# Designing a minibinder for a Yersinia putative tail fiber assembly protein

The target is a putative tail fiber assembly protein from Yersinia.

Target sequence: MTTYIYSAKNNAFFPVDYLDDYSHWDLSDAVEVSDGVAMEFMGGAPIGKVRAAGVDGHPCWTDKPPALPLSDDELASLARQYRDAFIVATDNMMVSDYSIDDIPLTSTQRTELTVTRAAYRSWPTLAGWPLIELPVIGESDKSRWLLIEAVNNGYVVPEWPPEFR

Starting binder sequence: SKKELTDALMDLIVKGNKLIAKGDDLDSGQLLDVYTQHNALLKEFIKKYGDDKKLKKFFKKNPKRFEKIAEENQ

Backbone model:
């Protein structure tokens, strides 16, 4: 476990063992924090909260600003854009001779690719759409190869559904 | 283990992507946290599993992008 300092100016944590890597950041305001504080505030925020710098220079939780409302049509349009982004990022993998570092996809990989793309294509037909989670990418593969390859091809994993409350 | 470290690095990439996807609502502090955590784990990955050149190249690519975006959005 790496020990951290917290910089209120940057509202961020920096690992003590590797501070030389961050010499271009102004860390003059940074304070030492306990491992418990680092784990809490670098972890997931409580519902409705975001991390901010307290007046004492230590991290604290503050109320998240309310999000602007989106119409039903705007939500549906965004959801389709996110579905399409995955399909577009994986379109070139559907060519029968697609290879990663000159090694063709295995039959298991090919099946995972086609099943995941089918799940994305049918995603708008599911109950609760558009405010449901996107389908899982390549859940059965221990190596997460499909997610890694999609990201390598430019896929940016979106945050969806949006946090409203 | 190699799987645990690979999963942790990939989870950080996903978290960074989700933060960037917020656009104007990007929390640059959280993105910096992702960058610093990823760098620390990457050093361990290279020390223990650096012979996996494909994964090494992949995991090296993302931290610089996250830092640049966080710095631009301070």
């Amino acid at each position: 476990m790496t020990t951290y300092i917290y910089s209120a100016k940057n509202n961020a944590f920096f690992p003590v063992d590797y501070l030389d890597d961050y010499s271009h950041w102004d860390l003059s305001d940074a304070v030492e924090v306990s491992d418990g504080v680092a784990m809490e505030f670098m972890g997931g925020a409580p519902i409705g909260k975001v991390r901010a710098a307290g007046v004492d220079g230590h991290p604290c939780w503050t109320d998240k600003p309310p999000a602007l409302p989106l119409s039903d049509d705007e939500l549906a349009s965004l959801a389709r854009q996110y579905r399409d982004a995955f399909i577009v990022a994986t379109d070139n993998m559907m060519v029968s001779d697609y290879s990663i570092d000159d090694i063709p996809l295995t039959s298991t990989q090919r099946t995972e690719l086609t099943v995941t793309r089918a799940a994305y294509r049918s995603w708008p037909t599911l109950a609760g759409w558009p405010l449901i989670e996107l389908p899982v990418i390549g859940e059965s593969d221990k190596s997460r190869w499909l997610l890694i390859e999609a990201v390598n091809n430019g896929y940016v994993v979106p945050e969806w559904p949006p946090e409203f409350r | 283990s190699k799987k645990e470290l690979t999963d942790a690095l990939m989870d950080l990439i996903v978290k960074g992507n989700k933060l960037i996807a917020k656009g104007d609502d990007l929390d640059s502090g959280q993105l910096l946290d992702v960058y610093t955590q990823h760098n620390a784990l990457l050093k361990e990955f290279i020390k223990k599993y650096g012979d996996d050149k494909k994964l090494k190249k992949f995991f090296k690519k993302n931290p610089k992008r996250f830092e640049k975006i966080a710095e631009e959005n301070q």

All structures and effects on binding described here are computed predictions, not measurements.

## Helix 1 and its neighbouring contacts

Assume M10Y/K22H/A40M is introduced into the binder. Is binding predicted to drop? Yes, it is predicted to fall below that of the starting design, which remains the reference, the best design so far. Binder M10 lies against target R144, L147 and I148, while binder K22 and A40 only graze the target. Tyrosine may fit that patch poorly, but the mutant cannot be placed reliably, so its contacts are unknown.

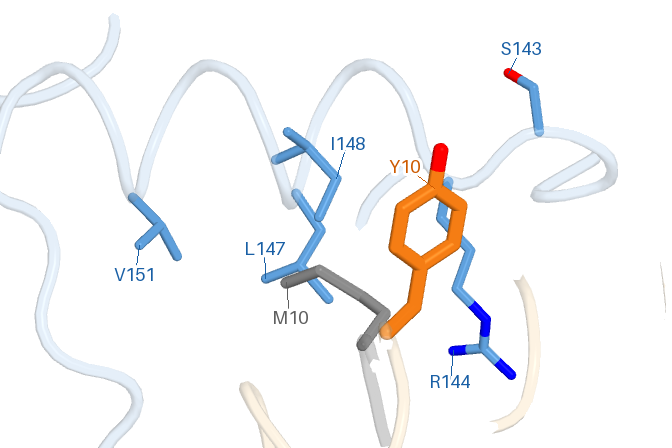
Binder M10Y near target R144, L147 and I148, with the old side chain gray, the new one orange and target residues blue. Here and below, any dashes link polar atoms that lie close in one sampled model; a bond that most other predictions lack is treated as absent in the text.

What is the binding verdict on N17P/G29D/D33E? Unfavourable: predicted binding is far weaker. In the reference, binder N17 and D33 hydrogen-bond to the backbone of target V157 and F13, respectively, and D33 forms a salt bridge with target R51. The mutant has no dependable binding geometry. Proline may disrupt helix 1, though either acidic substitution could also contribute.

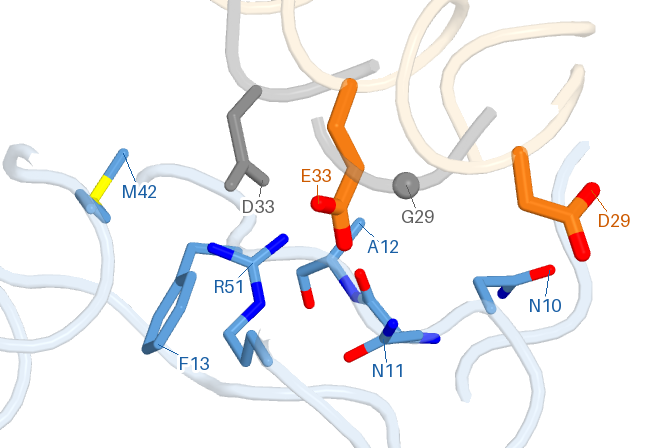
Binder D33E and G29D, overlaid on the reference pose, near target N11, F13 and R51.

How does Y35F/R65W/E67Q affect binding? Unfavourably: binding is predicted to suffer. Binder Y35 rests on target Y22, and binder E67 hydrogen-bonds to target H24 and W25. The substitutions remove a hydroxyl and a charge there and add bulk near target V156, but the modelled complex is too uncertain to show which matters.

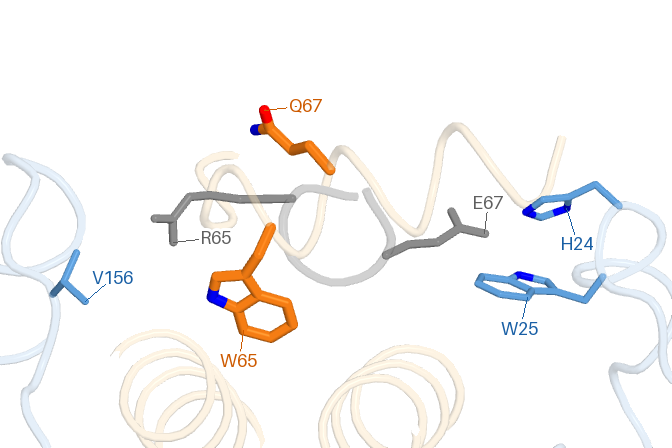
Binder E67Q and R65W, overlaid on the reference pose, near target H24, W25 and V156.

What is the verdict on N17K/Q30I/E67R? Unfavourable, with weaker predicted binding. The side chains of binder N17 and E67 can accept hydrogen bonds, whereas those of lysine and arginine cannot. That may spoil the contacts with target V157, H24 and W25, although the mutant's placement is unresolved.

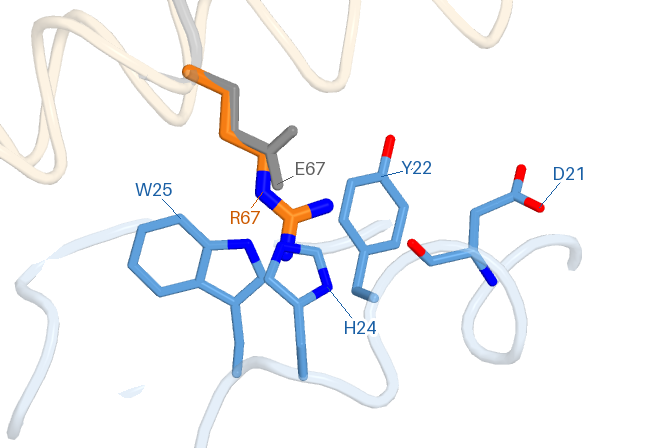
Binder E67R, overlaid on the reference pose, near target H24 and W25.

Following M10G/N17W/D33S/K43R, how does the binder compare with the reference? It is predicted to bind worse. Glycine removes the side chain that meets target L147 and I148, and serine cannot replace binder D33's salt bridge with target R51. Both are plausible costs, but no reliable structure confirms them.

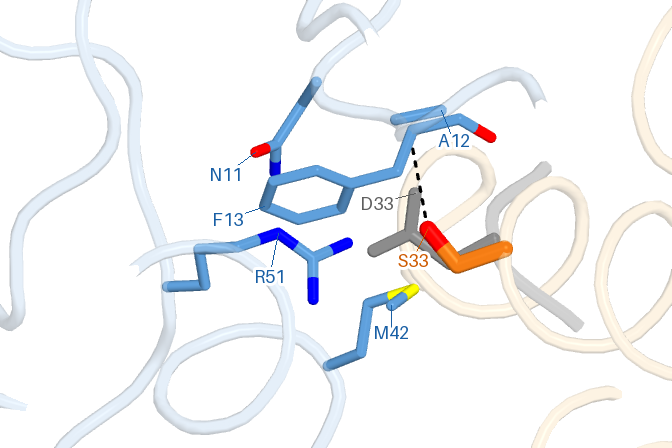
Binder D33S near target F13, M42 and R51.

## Helix 2 and the patch around target R144

Assume Q30E/L32F/D33E/N39L is introduced. Is binding predicted to drop? Yes, it is. Binder L32 nestles against target A12, F14 and W25, where phenylalanine may be too bulky. Leucine at binder position 39 also cannot keep asparagine's hydrogen bond to target Y22. How the mutant sits is uncertain.

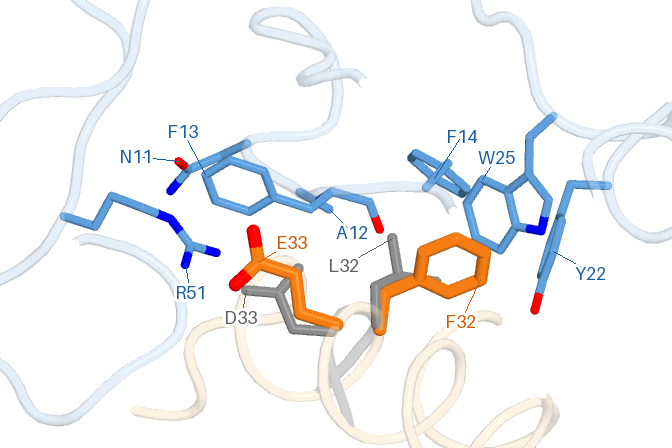
Binder L32F and D33E, overlaid on the reference pose, near target F14, W25 and R51.

What is the binding verdict on D7S/M10F/Q30R? Unfavourable: weaker binding is expected. Binder D7 and Q30 make only glancing contacts in the reference, whereas M10 lies against the target. Another aromatic ring at position 10 accompanies a loss, hinting that rings suit this patch poorly, but the substitution is not isolated and the new contacts are unknown.

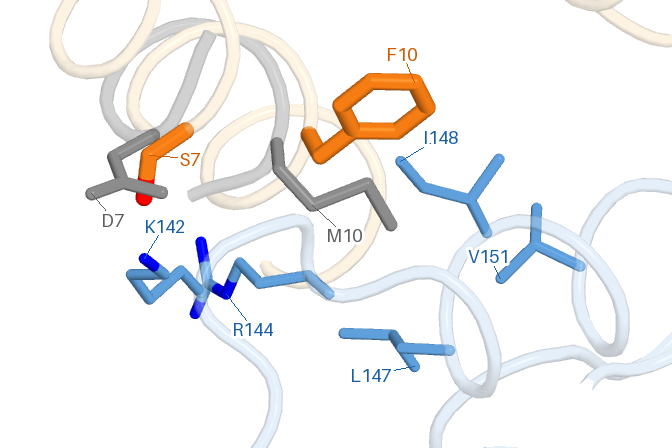
Binder M10F and D7S, overlaid on the reference pose, near target K142, R144 and I148.

How does D11Q/Y35W/T36V/K54V affect binding? Unfavourably: modelled binding suffers. Binder D11 and K54 form salt bridges with target R144 and E149, respectively, and binder T36 hydrogen-bonds to the backbone of target F13. Losing those charges and threonine's hydroxyl could explain the result, though no trustworthy pose emerges.

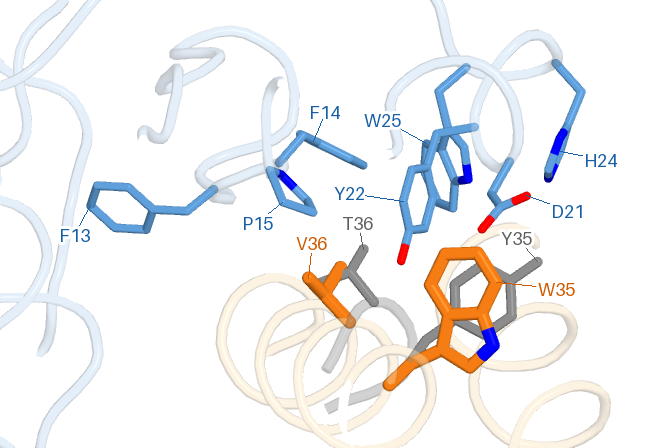
Binder T36V and Y35W near target F13, P15 and Y22.

## Helix 3 against target I148 and V151

What is the verdict on K43I/L55A/F58N/E71L? Unfavourable, with weaker computed binding. Binder F58 covers target I148, V151 and N152, and binder K43 pairs with target D21. Asparagine offers less nonpolar surface than phenylalanine, and isoleucine cannot form a salt bridge. Either may matter, but the mutant's interface is undetermined.

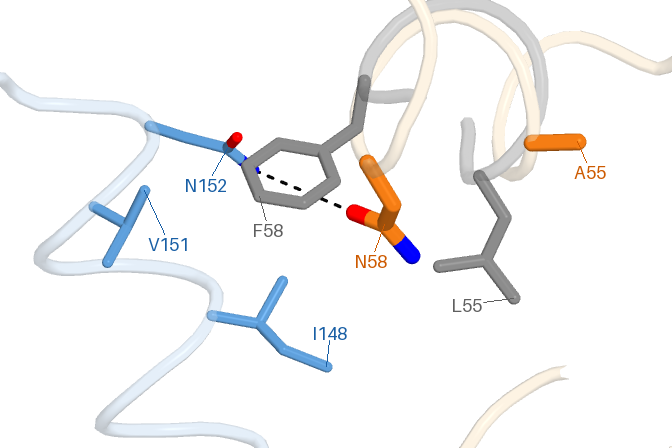
Binder F58N and L55A near target I148, V151 and N152.

Following G29A/F58Y/N62K/E71N, how does the binder compare with the reference? It is expected to bind worse, so the starting design stays. Binder position 58 gains a hydroxyl beside the nonpolar target I148 and V151, and position 29 gains a methyl near target A12 and R51. With no credible placement, the contacts do not settle the cause.

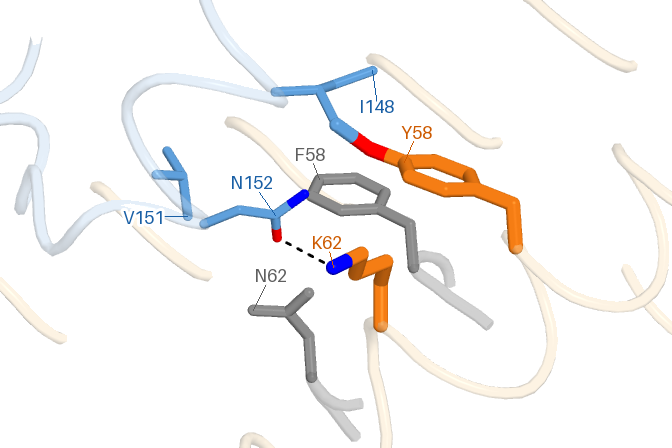
Binder F58Y and N62K near target I148, V151 and N152.

## The target backbone near M42 and V157

Assume M10I/N17Q/L26I/Q30R is introduced. Is binding predicted to drop? No, it is predicted to rise greatly, and this mutant becomes the reference. Binder Q17 keeps asparagine's hydrogen bond to the backbone of target V157 and also reaches that of Y155. Where binder Q30 only brushes target R51, R30 hydrogen-bonds to the backbone of target M42 and G43, despite R51's nearby positive charge. Binder I10 still meets target R144 and I148 but no longer L147, and position 26 makes no lasting contact before or after.

The longer polar side chains plausibly help by reaching more target backbone, but no substitution can take sole credit. Q30R also appears in the unfavourable D7S/M10F/Q30R mutant, so it does not guarantee a gain.

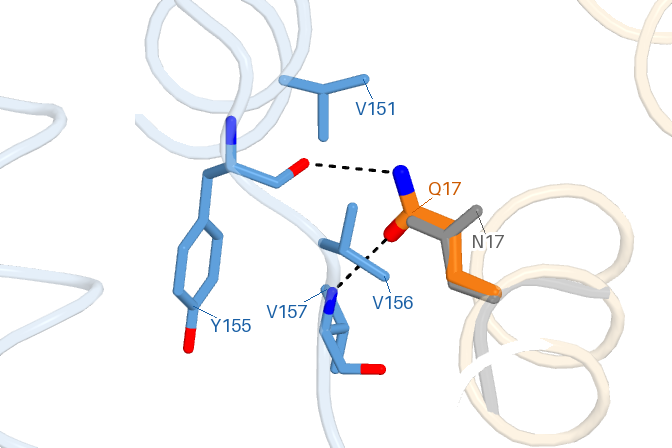
Binder N17Q near target Y155, V156 and V157.

What is the binding verdict on I20M/R30Q/Q37I? Unfavourable: predicted binding is weaker than in the new reference. Binder Q30 loses arginine's bonds to target M42 and G43, and binder M20 loses isoleucine's contact with target V156. Binder I37 still rests on target M42, but the overall pose shifts. Either loss could contribute.

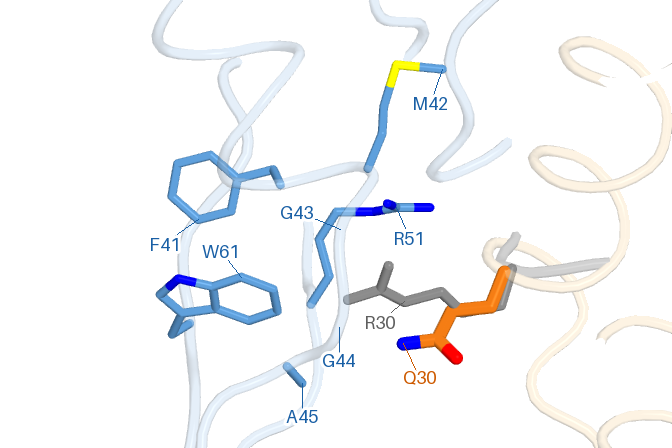
Binder R30Q near target M42, G43 and R51.

How does K18E/I20V/R30Y/Q74T affect binding? Very unfavourably: binding is predicted to suffer greatly. Binder K18 lies along target V157, P158 and E159, so glutamate there may be repelled by E159. The mutant also replaces binder R30, with its backbone bonds, and Q74, which hydrogen-bonds to target N10. Its own contacts cannot be assigned reliably.

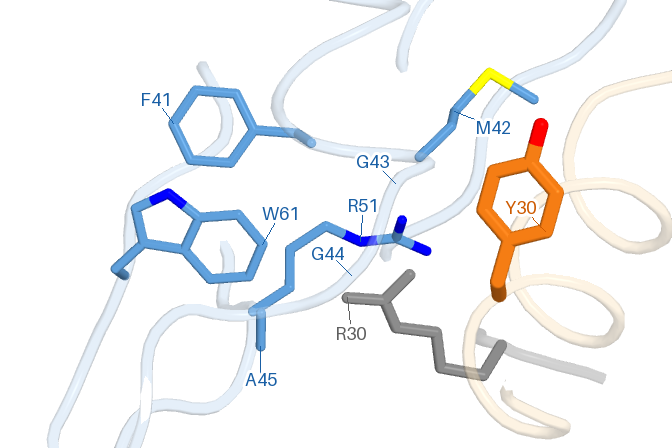
Binder R30Y, overlaid on the reference pose, near target M42, G43 and R51.

What is the verdict on K3E/Q17N/R30S/K43R? Unfavourable, with far weaker predicted binding. Binder N17 still touches target V156 and V157 but lacks glutamine's backbone hydrogen bonds, and binder S30 loses the bonds to target M42 and G43. Binder R43 preserves lysine's contacts with target Y18 and D21. Shortening positions 17 and 30 is a likely cause, although binder E3 loses a faint contact, and binder K18 and A40 lose their packing with target P158 and Y18, respectively.

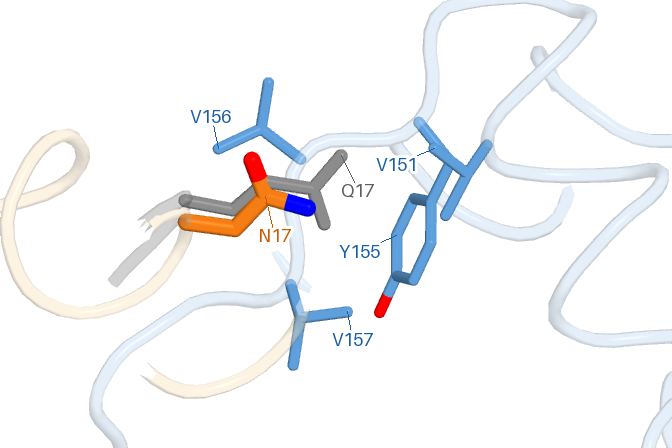
Binder Q17N near target Y155, V156 and V157.

Following Q17N/R30Q/T36P/F58I, how does the binder compare with the reference? It is predicted to bind far worse. Binder positions 17 and 30 are shortened again, and proline may distort helix 2 where T36 bonds to target F13. Binder F58 also gives up its ring against target I148 and V151. Without a dependable structure, these remain possibilities.

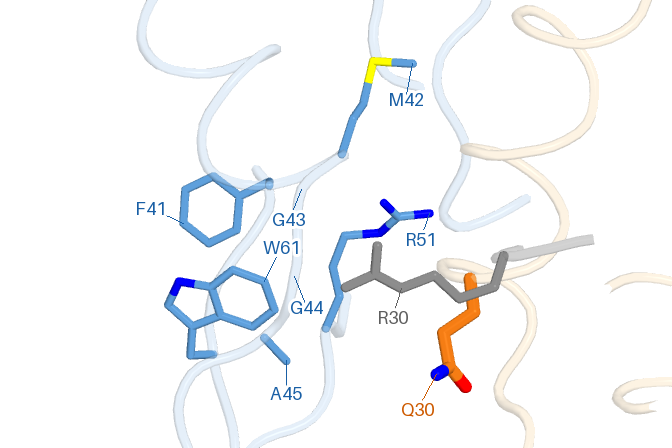
Binder R30Q, overlaid on the reference pose, near target M42, G43 and R51.

## Around target Y22, H24 and V151

Assume D7N/P63A/E71K is introduced. Is binding predicted to drop? No, a large rise is predicted, and this mutant becomes the reference. Binder K71 keeps glutamate's contact with target W25 and adds a hydrogen bond to the backbone of target H24, while binder E67 gains packing against H24. Lysine can donate to a backbone carbonyl, which charged glutamate cannot.

Binder N7 gives up the salt bridge that D7 makes with target R144 in the preceding reference, so that pairing appears dispensable. Position 63 has no lasting target contact, but replacing proline may steady helix 3. The separate contributions are unknown.

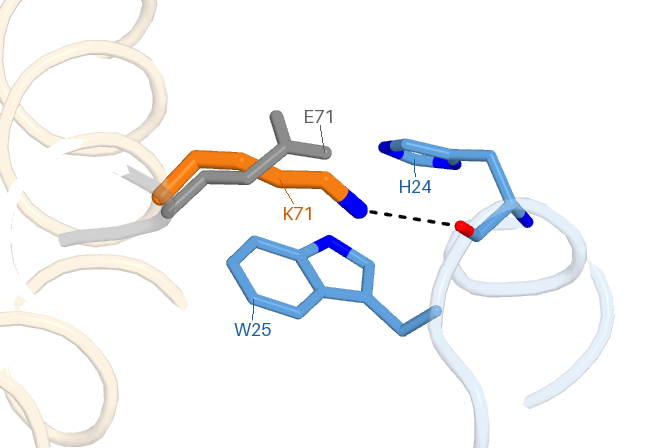
Binder E71K near target H24 and W25.

What is the binding verdict on Q17S/K54R/F58V/R65W? Unfavourable: much weaker binding is predicted. Binder S17 keeps the bond to target V157 but loses that to Y155, along with packing against V151 and V156. Binder V58 also loses target V151, and binder K18 loses target P158. Binder R54 pairs with target E149 in place of D101. New contacts appear, including binder W65 with target V156 and binder I13 with target V151, but they apparently cannot offset the losses.

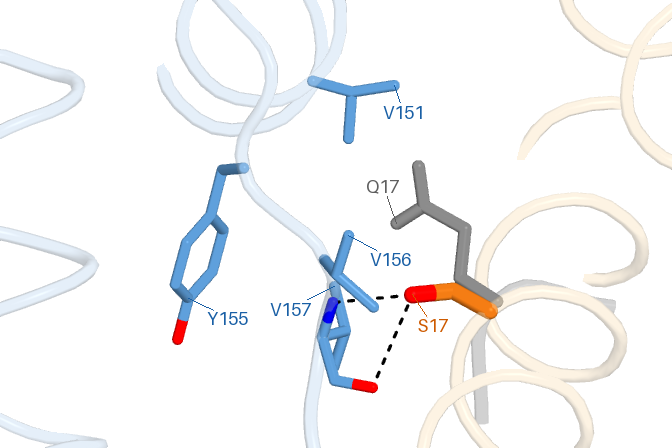
Binder Q17S near target V151, Y155, V156 and V157.

How does D11E/Y35F/T36V affect binding? Very unfavourably: computed binding suffers greatly. In the reference, binder D11 pairs with target R144, binder Y35 rests on target Y22, and binder T36 bonds to the backbone of target F13. Valine resembles threonine in shape but lacks its hydroxyl. Both mutants carrying T36V fare worse, yet both also alter positions 11 and 35, and neither yields a reliable pose, so the cause stays open.

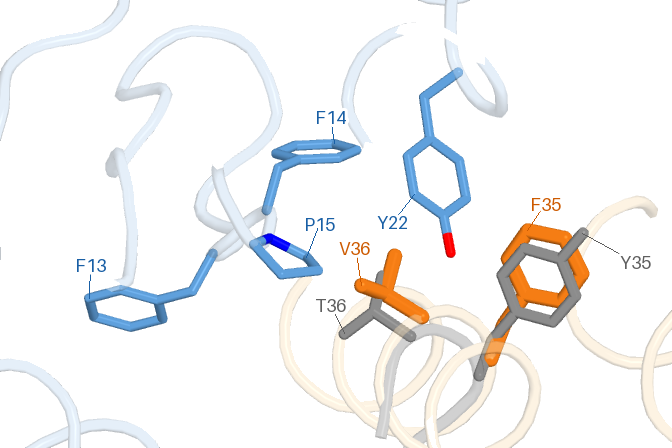
Binder T36V and Y35F near target F13, P15 and Y22.

## The whole interface

The best design carries D7N/M10I/N17Q/L26I/Q30R/P63A/E71K. It is predicted to bind far better than the starting design, and its interface is modelled with confidence.

Final binder sequence: SKKELTNALIDLIVKGQKLIAKGDDIDSGRLLDVYTQHNALLKEFIKKYGDDKKLKKFFKKNAKRFEKIAKENQ

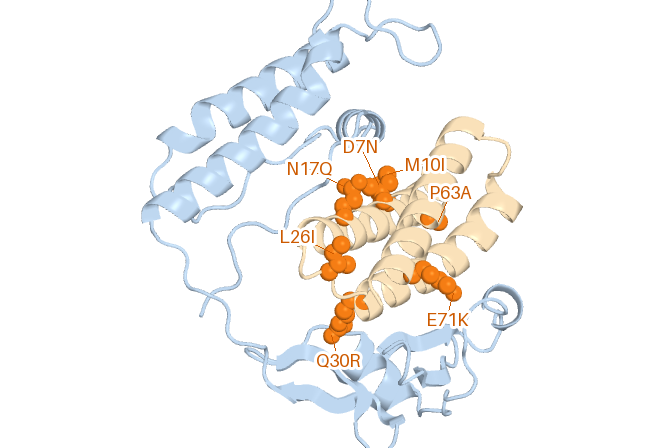
The final complex, with the target pale blue, the binder pale orange and side chains that differ from the start as orange spheres.

The predictions favour a binder whose polar side chains reach the target's backbone. Binder Q17 bonds to target Y155 and V157, binder R30 to target F41, M42 and G43, binder D33 and T36 to target F13, and binder K71 to target H24.

Around these bonds, the favoured design uses aliphatic side chains at binder positions 10, 14 and 32, with aromatic Y35 against target Y22 and F58 against target I148 and V151. Acidic binder D11 and D33 meet target R144 and R51, while basic binder K43 and K54 meet target D21 and D101. Binder K18 lies along target V157 to E159, and binder E67 hydrogen-bonds to target H24 and W25.

In the binder, the predictions discourage shortening Q17 or R30, placing a ring at position 10, shrinking F58, removing T36's hydroxyl and putting proline into the contact helices. Because every mutant combines substitutions, these preferences are inferred from combinations and are not established position by position.